# Designing a nanobody against the Act acyl carrier protein

The target is the Act minimal PKS acyl carrier protein from Actinomycetes.

Target sequence: MPAQRLTIDDLRRILAEVAGEPDSIDATNGVDTELADLGYDSVAVLAAIGKIECDYGIKVDEEGLLTATTLSDVVNLVNRH

Starting nanobody, numbered sequentially along its chain: QVQLQESGGGLVQPGGSLRLSCSASGSLANLYLVGWYRQALGKQRELVANIFLTGSTNYIDSVKGRFTISRDNAKNMVYLQMNSLKPEDTAVYFCNAQTGLAVPRSERGEYWGQGTQVTVSS

Backbone model:
């Protein structure tokens, strides 16, 4: 399979695996959920991205991540590779 | 609000070395991309080097092999080791930081220090 698609649920699961469960139980599960609202810092998010890069065999655009603030932003960058 | 403070500038002879330091208020882990720019008299500010939170680095060609950027997230410090300095390296050097990833929108941005003068002259 030359292309793989990450979902928001995939990213949420991976974040929980590498950095633990999110701080907010009431956080929305929508595409606009901000990473900061889940209680993750940039190190935790980068750890999740590193695992995605390893598991999917891709390299996420580091400059694109400058503007990424939501779960959807990260998913879109991963899927654009 | 991030505040950046440079230090380590000064007067040095050609071939000499200087180490610039940039201290950041707050946690450096929220500064996804940090780097150094320089501005010579009468010139536009130009990138010198930057380093991502991941550790990936970029350098302009004129400094590659002579300058080394590093960051110490535990100490909230960014460094620029400048070796084999030349008169054309004379400039004000500015620390720059850009937030990203898991930073609230009200705290996102690009931040600059006030600059530190580097003069390479006999």
């Amino acid at each position: 399979m030359p292309a793989q698609r990450l979902t928001i649920d995939d990213l949420r699961r991976i974040l929980a695996e590498v950095a633990g469960e999110p701080d907010s139980i009431d956080a929305t599960n929508g595409v606009d959920t901000e990473l900061a609202d889940l209680g993750y810092d940039s190190v935790a998010v980068l750890a999740a991205i590193g695992k995605i890069e390893c598991d999917y065999g891709i390299k996420v655009d580091e400059e694109g991540l400058l503007t990424a603030t939501t779960l959807s932003d990260v998913v879109n960058l991963v899927n654009r590779h | 609000q991030v505040q950046l403070q440079e230090s380590g500038g000064g007067l040095v002879q050609p071939g000499g070395s200087l180490r610039l330091s940039c201290s950041a208020s707050g946690s450096l882990a929220n500064l996804y991309l940090v780097g150094w720019y320089r501005q010579a008299l009468g010139k536009q500010r130009e990138l010198v080097a930057n380093i991502f939170l991941t550790g990936s680095t970029n350098y302009i060609d004129s400094v590659k092999g002579r300058f080394t950027i590093s960051r110490d997230n535990a100490k909230n410090m960014v460094y620029l080791q400048m070796n084999s300095l030349k008169p054309e390296d004379t400039a004000v050097y500015f620390c720059n930081a850009q937030t990203g990833l898991a930073v609230p929108r009200s705290e996102r941005g690009e931040y600059w220090g006030q600059g530190t003068q580097v003069t390479v002259s006999s």

All structures and binding effects described here are computed predictions, not measurements.

## Round 1: Y32V, A102G, P104R

In the variant with Y32V, A102G and P104R, predicted recognition of the target is better. In CDR3, Pro104 touched only the target's Ala36; arginine also reaches Glu34 and forms a salt bridge with Asp37. Gly102 merely grazes the target, and in CDR1 Val32 keeps tyrosine's contacts with target Leu65 and Leu66 but loses Leu46 and Glu62. The charge pair plausibly helps, though the mutations come together. This variant becomes the incumbent, the design that subsequent mutations build on.

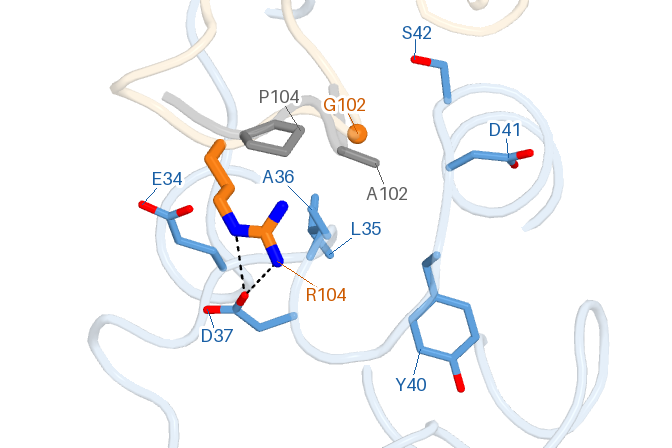
A102G and P104R near Glu34, Ala36, Asp37 and Asp41, with old side chains gray, new ones orange and target residues blue. Throughout, dashed lines are the polar contacts of just the one model drawn; the text follows the consensus of the predictions, so the two can differ.

## Round 2: Q98I

The binder bearing Q98I is predicted to engage the target less tightly than the incumbent does. Isoleucine rests against the target's Leu66, which glutamine only brushed, but the binder's Leu101 loses a backbone hydrogen bond to target Leu65. The added nonpolar contact may come at the cost of CDR3's fit.

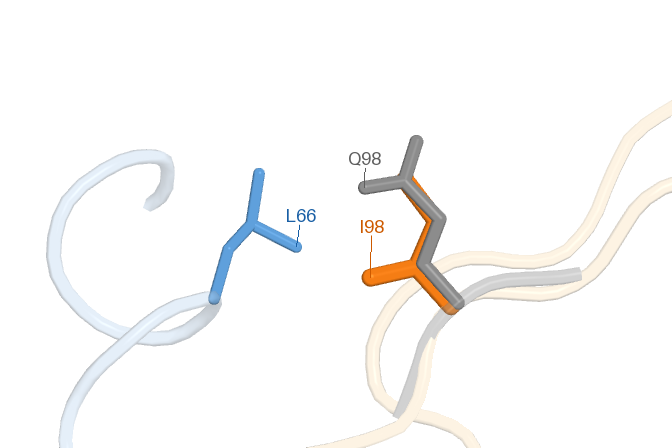
Q98I beside target Leu66.

## Round 3: R104P

Per the model, R104P probably impairs recognition of the target. Restoring proline keeps the contact with target Ala36 but gives up Glu34 and the Asp37 salt bridge. This isolated reversal suggests that the acidic patch favors a long, positive side chain, and Arg104 stays.

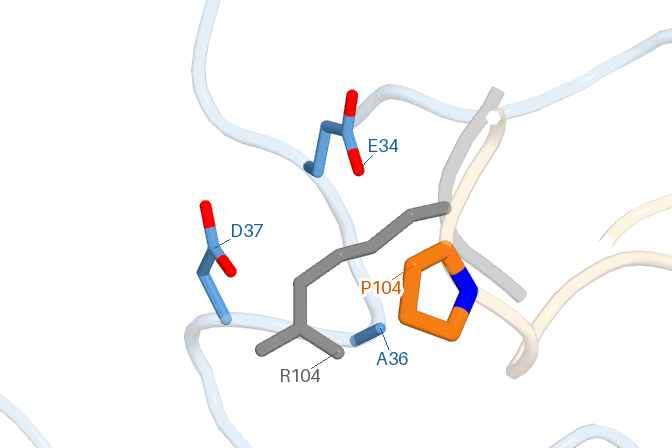
R104P near target Glu34, Ala36 and Asp37.

## Round 4: N30S, L101F, R104S

Once N30S, L101F and R104S are made, the predicted interaction is severely undermined. The binder's Asn30 hydrogen-bonded to target Ser42, Leu101 nestled against Ser42, Val45 and Ala68, and Arg104 paired with Asp37. The variant has no reliable pose, so the damage cannot be traced to any one mutation.

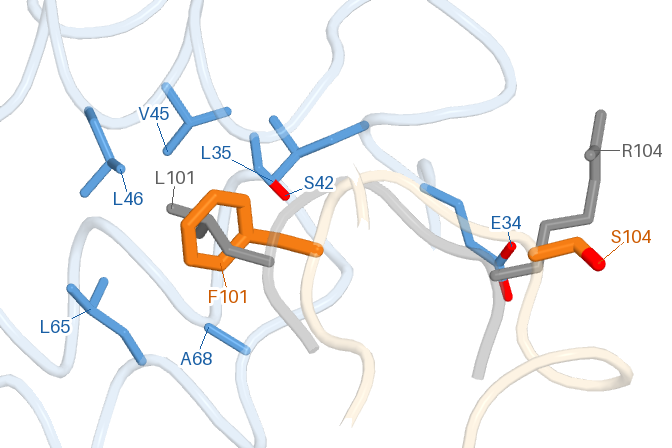
L101F and R104S with target Glu34, Ser42, Val45 and Leu65.

## Round 5: G102S, R108P

With G102S and R108P, modelled recognition is poorer. Ser102 meets the target's Asp41, which glycine only skimmed, while Pro108 abandons arginine's contacts with target Thr67 and Thr69. The binder's Leu101 also switches its backbone hydrogen bond from target Leu65 to Ala68, suggesting a shift in CDR3.

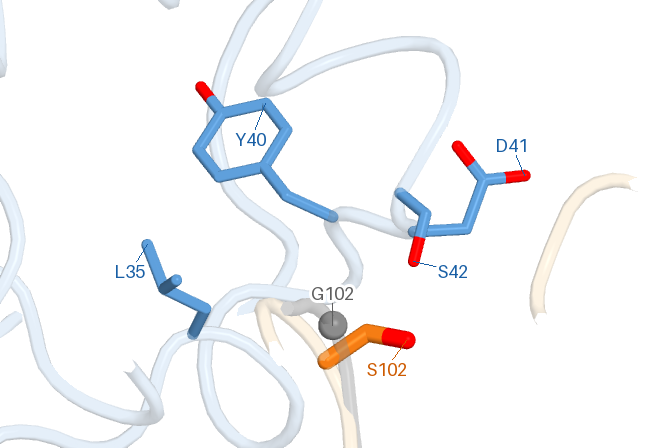
G102S near target Leu35, Tyr40, Asp41 and Ser42.

## Round 6: S56R, R104F

The binder bearing S56R and R104F is expected to engage the target far less tightly, and no dependable pose emerges. In CDR2, Ser56 hydrogen-bonded to the target's Glu62, a site that may not accommodate the much longer arginine. Phenylalanine, meanwhile, cannot reproduce Arg104's salt bridge.

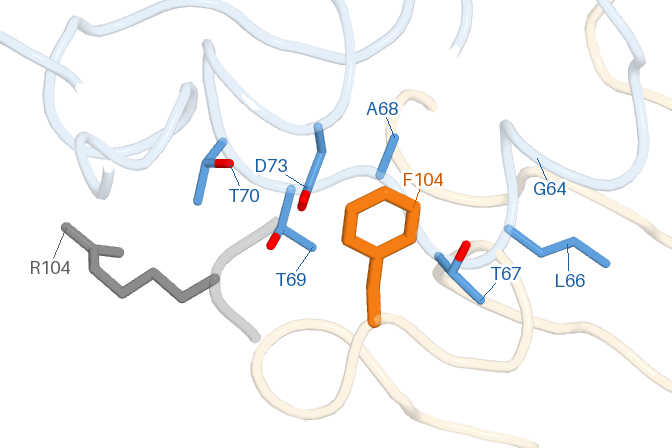
R104F, with the variant laid onto the earlier design's pose, near target Leu66, Thr67, Thr69 and Asp73.

## Round 7: F52Y

Per the model, F52Y probably enhances recognition, giving a new incumbent. Both rings lie against the target's Glu62 and Glu63. A hydroxyl may suit these polar surroundings, but the unchanged contacts do not explain the gain.

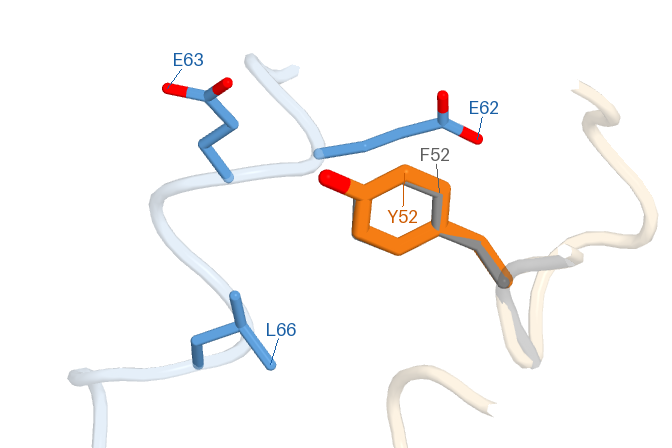
F52Y beside target Glu62, Glu63 and Leu66.

## Round 8: V32Y, Q98K

Once V32Y and Q98K are made, the computed interaction is weakened. Tyr32 regains its hydrogen bond to the backbone of target Glu62, while Lys98, like glutamine, hardly reaches Leu66. The binder's Leu101 trades contact with target Ser42 and Ala68 for Leu46, a rearrangement that may offset the restored bond.

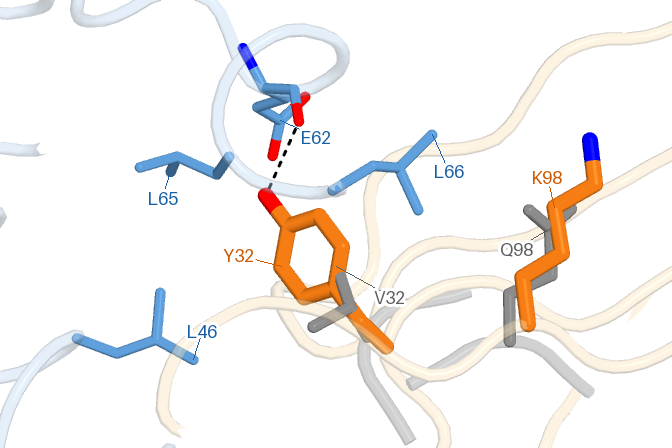
V32Y and Q98K near target Leu46, Glu62, Leu65 and Leu66.

## Round 9: A29L, Q98V

In the A29L, Q98V variant, predicted recognition is much poorer. Leu29 keeps alanine's contacts with target Ser42 and Val43, and Val98 only brushes Leu66. The losses lie elsewhere: the binder's Tyr52 leaves target Glu63, and Leu101 loses its backbone bond to Leu65. As with Q98I, a β-branched residue at 98 may disturb CDR3, although Val98 is not tested alone.

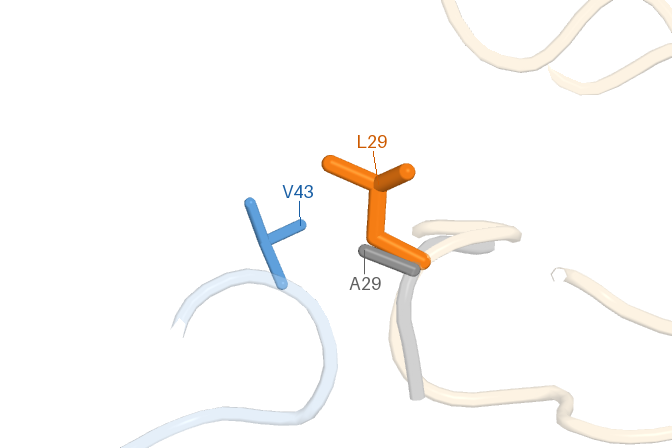
A29L beside target Val43.

## Round 10: V32Y, L101P, G109A

The binder bearing V32Y, L101P and G109A is predicted to engage the target more tightly and becomes the incumbent. Tyr32 spans the target's Leu46, Glu62, Leu65 and Leu66, hydrogen-bonding to the Glu62 backbone. Pro101 retains contact with target Val45 and Leu65 and gains a backbone-to-backbone bond with Ser42, while Ala109 makes no lasting contact. Proline may stiffen CDR3 in a useful shape, but the credit belongs to the combination.

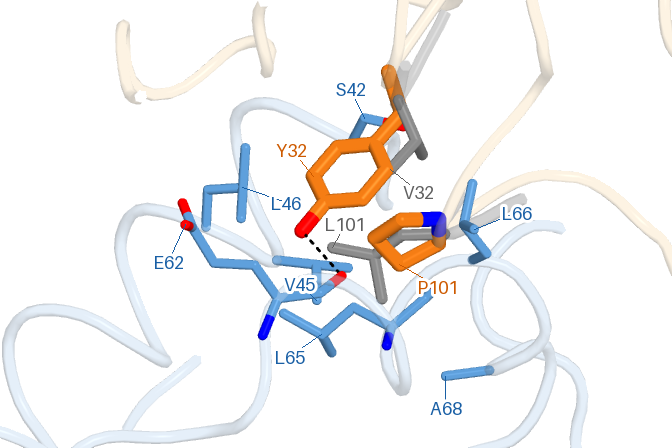
L101P and V32Y among target Ser42, Val45, Leu46, Glu62, Leu65 and Leu66.

## Round 11: Y32Q, R104K

Per the model, Y32Q with R104K probably impairs recognition. Lys104 forms salt bridges with the target's Glu34 and Asp37, preserving the charge pairing. Of tyrosine's partners, however, Gln32 retains only Leu66, making the missing ring the likelier cause.

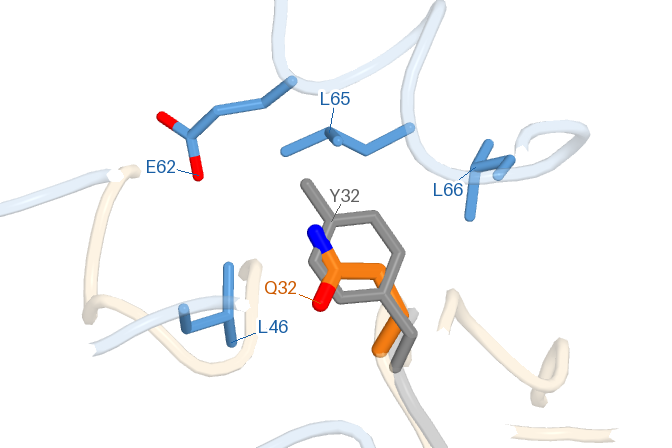
Y32Q near target Leu46, Glu62, Leu65 and Leu66.

## Round 12: L53I, T54I

Once L53I and T54I are made, the predicted interaction is badly undermined. Ile53 still touches the target's Leu46. Ile54 leaves Leu46 and sits against Glu62 without threonine's hydrogen bond. Replacing a hydroxyl with hydrocarbon beside a carboxylate is plausibly costly.

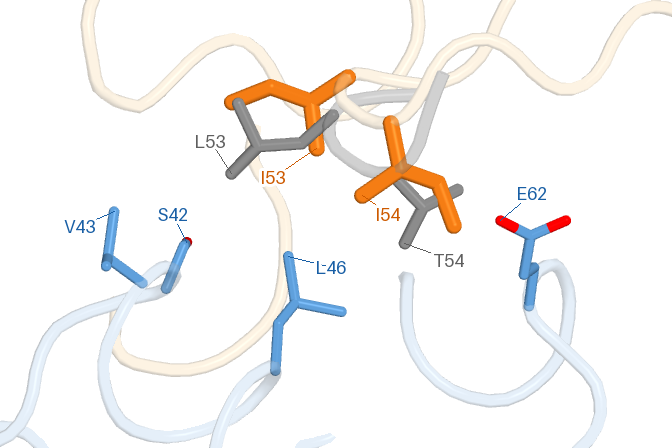
T54I and L53I near target Ser42, Val43, Leu46 and Glu62.

## Round 13: A29L, Q98K

With A29L and Q98K, modelled recognition is better, and both are carried forward. Leu29 makes a nonpolar contact with the target's Val43, which alanine now only grazed. Lys98 lies against target Leu66 as glutamine did, and the binder's Arg108 gains a hydrogen bond to the Thr67 backbone while leaving Thr69. Each mutation appeared earlier in a losing pair, so its value seems to depend on the accompanying residues.

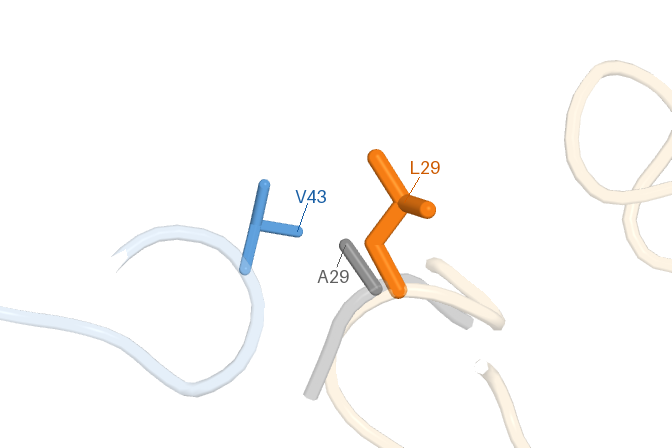
A29L next to target Val43.

## Round 14: Y32R

The binder bearing Y32R is predicted to engage the target far less tightly, with no trustworthy pose. Tyrosine covered the target's Leu46, Leu65 and Leu66. Despite nearby Glu62, this largely nonpolar site probably tolerates a charge poorly.

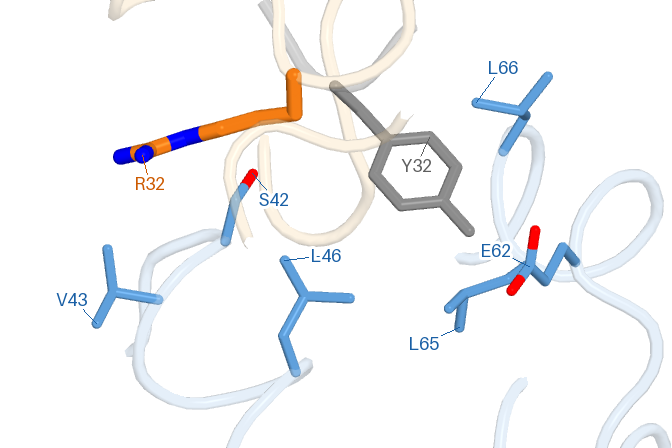
Y32R with target Leu46, Glu62, Leu65 and Leu66.

## Round 15: Y52K, R104Y, R105L

Per the model, Y52K, R104Y and R105L together probably impair recognition severely. The binder docks differently: Lys52 leaves the target's Glu62 for a salt bridge with Asp73, Tyr104 moves from Ala36 and Asp37 to Ser42, Leu46 and Leu66, and Leu105 moves from Glu34 to Thr69. Removing both arginines may release CDR3 from the acidic patch.

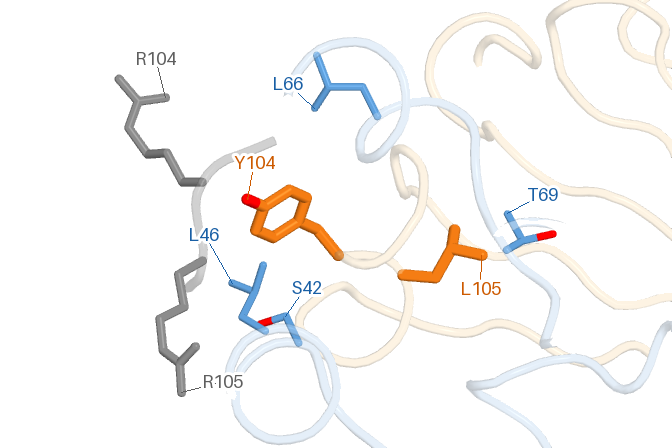
R104Y and R105L, with the old binder laid onto the new pose, near target Ser42, Leu46, Leu66 and Thr69.

## Round 16: Y52T, T99S

Once Y52T and T99S are made, the computed interaction is greatly weakened. Thr52 scarcely reaches the target's Glu62, and the binder's Tyr32 loses its hold on that residue too. Position 99 only skims target Leu66 either way, so the lost ring at 52 is the stronger suspect.

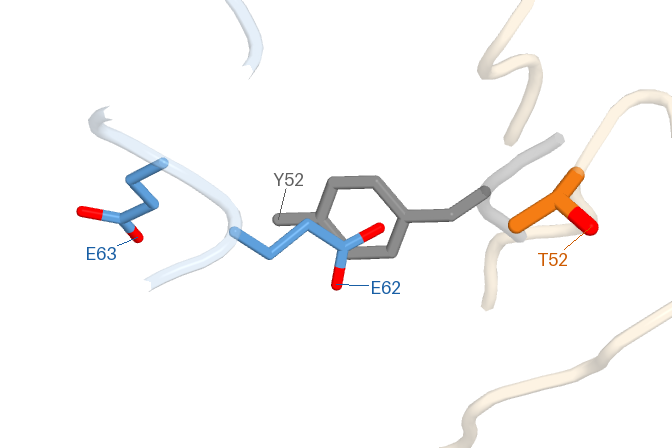
Y52T near target Glu62 and Glu63.

## Round 17: L29F, Y52L, T54L

In the variant with L29F, Y52L and T54L, predicted recognition is much poorer. Phe29 loses contact with the target's Val43. Leu52 touches target Glu62 and Glu63, and Leu54 keeps Leu46 but cannot hydrogen-bond to Glu62. Stripping both hydroxyls from beside these glutamates probably contributes.

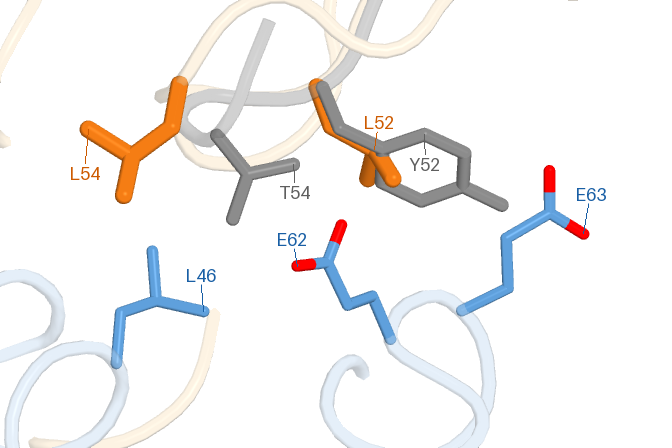
Y52L and T54L near target Leu46, Glu62 and Glu63.

## Round 18: G102W, R104V

The binder bearing G102W and R104V is expected to engage the target far less tightly. Trp102 reaches well beyond glycine, pressing against target residues including Leu35, Val45, Leu46 and Ile49. Yet Val104 forfeits the Asp37 salt bridge, and the binder's Tyr32 loses packing against target Glu62 and Leu65. New contacts need not repay the loss of existing ones.

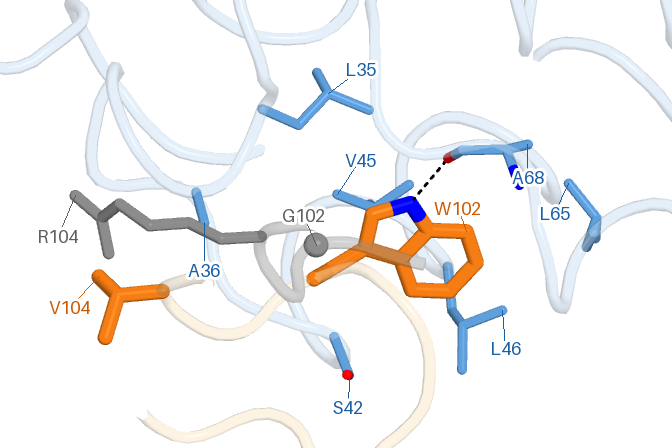
G102W and R104V among target Leu35, Ala36, Val45, Leu46 and Leu65.

## Round 19: Y32N, T99S, R108H

Per the model, Y32N, T99S and R108H together probably impair recognition greatly. Asn32 keeps only the target's Leu66, and Ser99 grazes it as threonine did. His108 touches target Thr67 and Thr69 but lacks arginine's hydrogen bond to the Thr67 backbone. Lost coverage of the target's leucines is again a plausible cause.

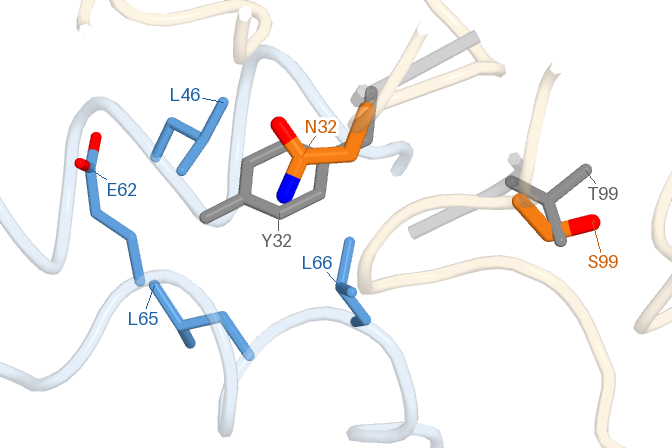
Y32N and T99S near target Leu46, Glu62, Leu65 and Leu66.

## What this target wants from a binder

The best design comes from round 13 and carries A29L, F52Y, Q98K, L101P, A102G, P104R and G109A, with Tyr32 restored. It is predicted to bind far better than the start, through a confidently modelled interface.

Final sequence: QVQLQESGGGLVQPGGSLRLSCSASGSLLNLYLVGWYRQALGKQRELVANIYLTGSTNYIDSVKGRFTISRDNAKNMVYLQMNSLKPEDTAVYFCNAKTGPGVRRSERAEYWGQGTQVTVSS

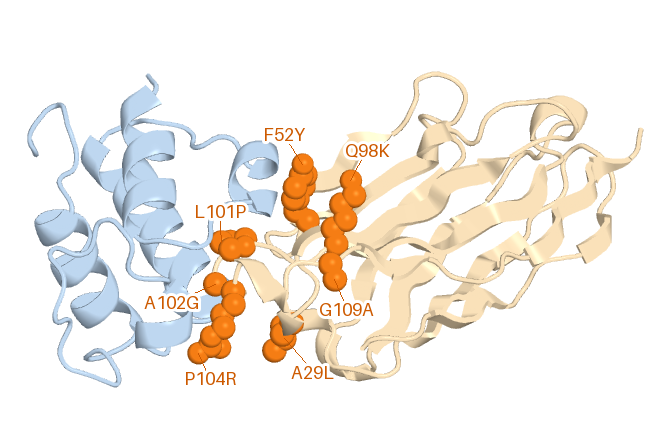
The final complex, with the target pale blue, the binder pale orange and side chains that differ from the start as orange spheres.

The predictions favor nonpolar cover for the target's Val43, Val45, Leu46, Leu65 and Leu66, supplied by the binder's Leu29, Tyr32, Leu33, Leu53 and Pro101. Valine can serve at 32, but arginine fares badly, and glutamine and asparagine appear only in losing combinations.

Around the target's Glu62, they favor an aromatic ring at binder position 52, preferably tyrosine, and small hydrogen-bonding side chains at 54 and 56. In CDR3, they favor Arg104 opposite target Asp37, with Lys98 against Leu66, Arg105 by Glu34 and Arg108 by Thr67, and glycine left at 102.

The modelled results argue against β-branched residues at 98, purely nonpolar ones at 54 and uncharged ones at 104. Much of this evidence comes from combined mutations, so these preferences are best read in the context of the neighboring residues.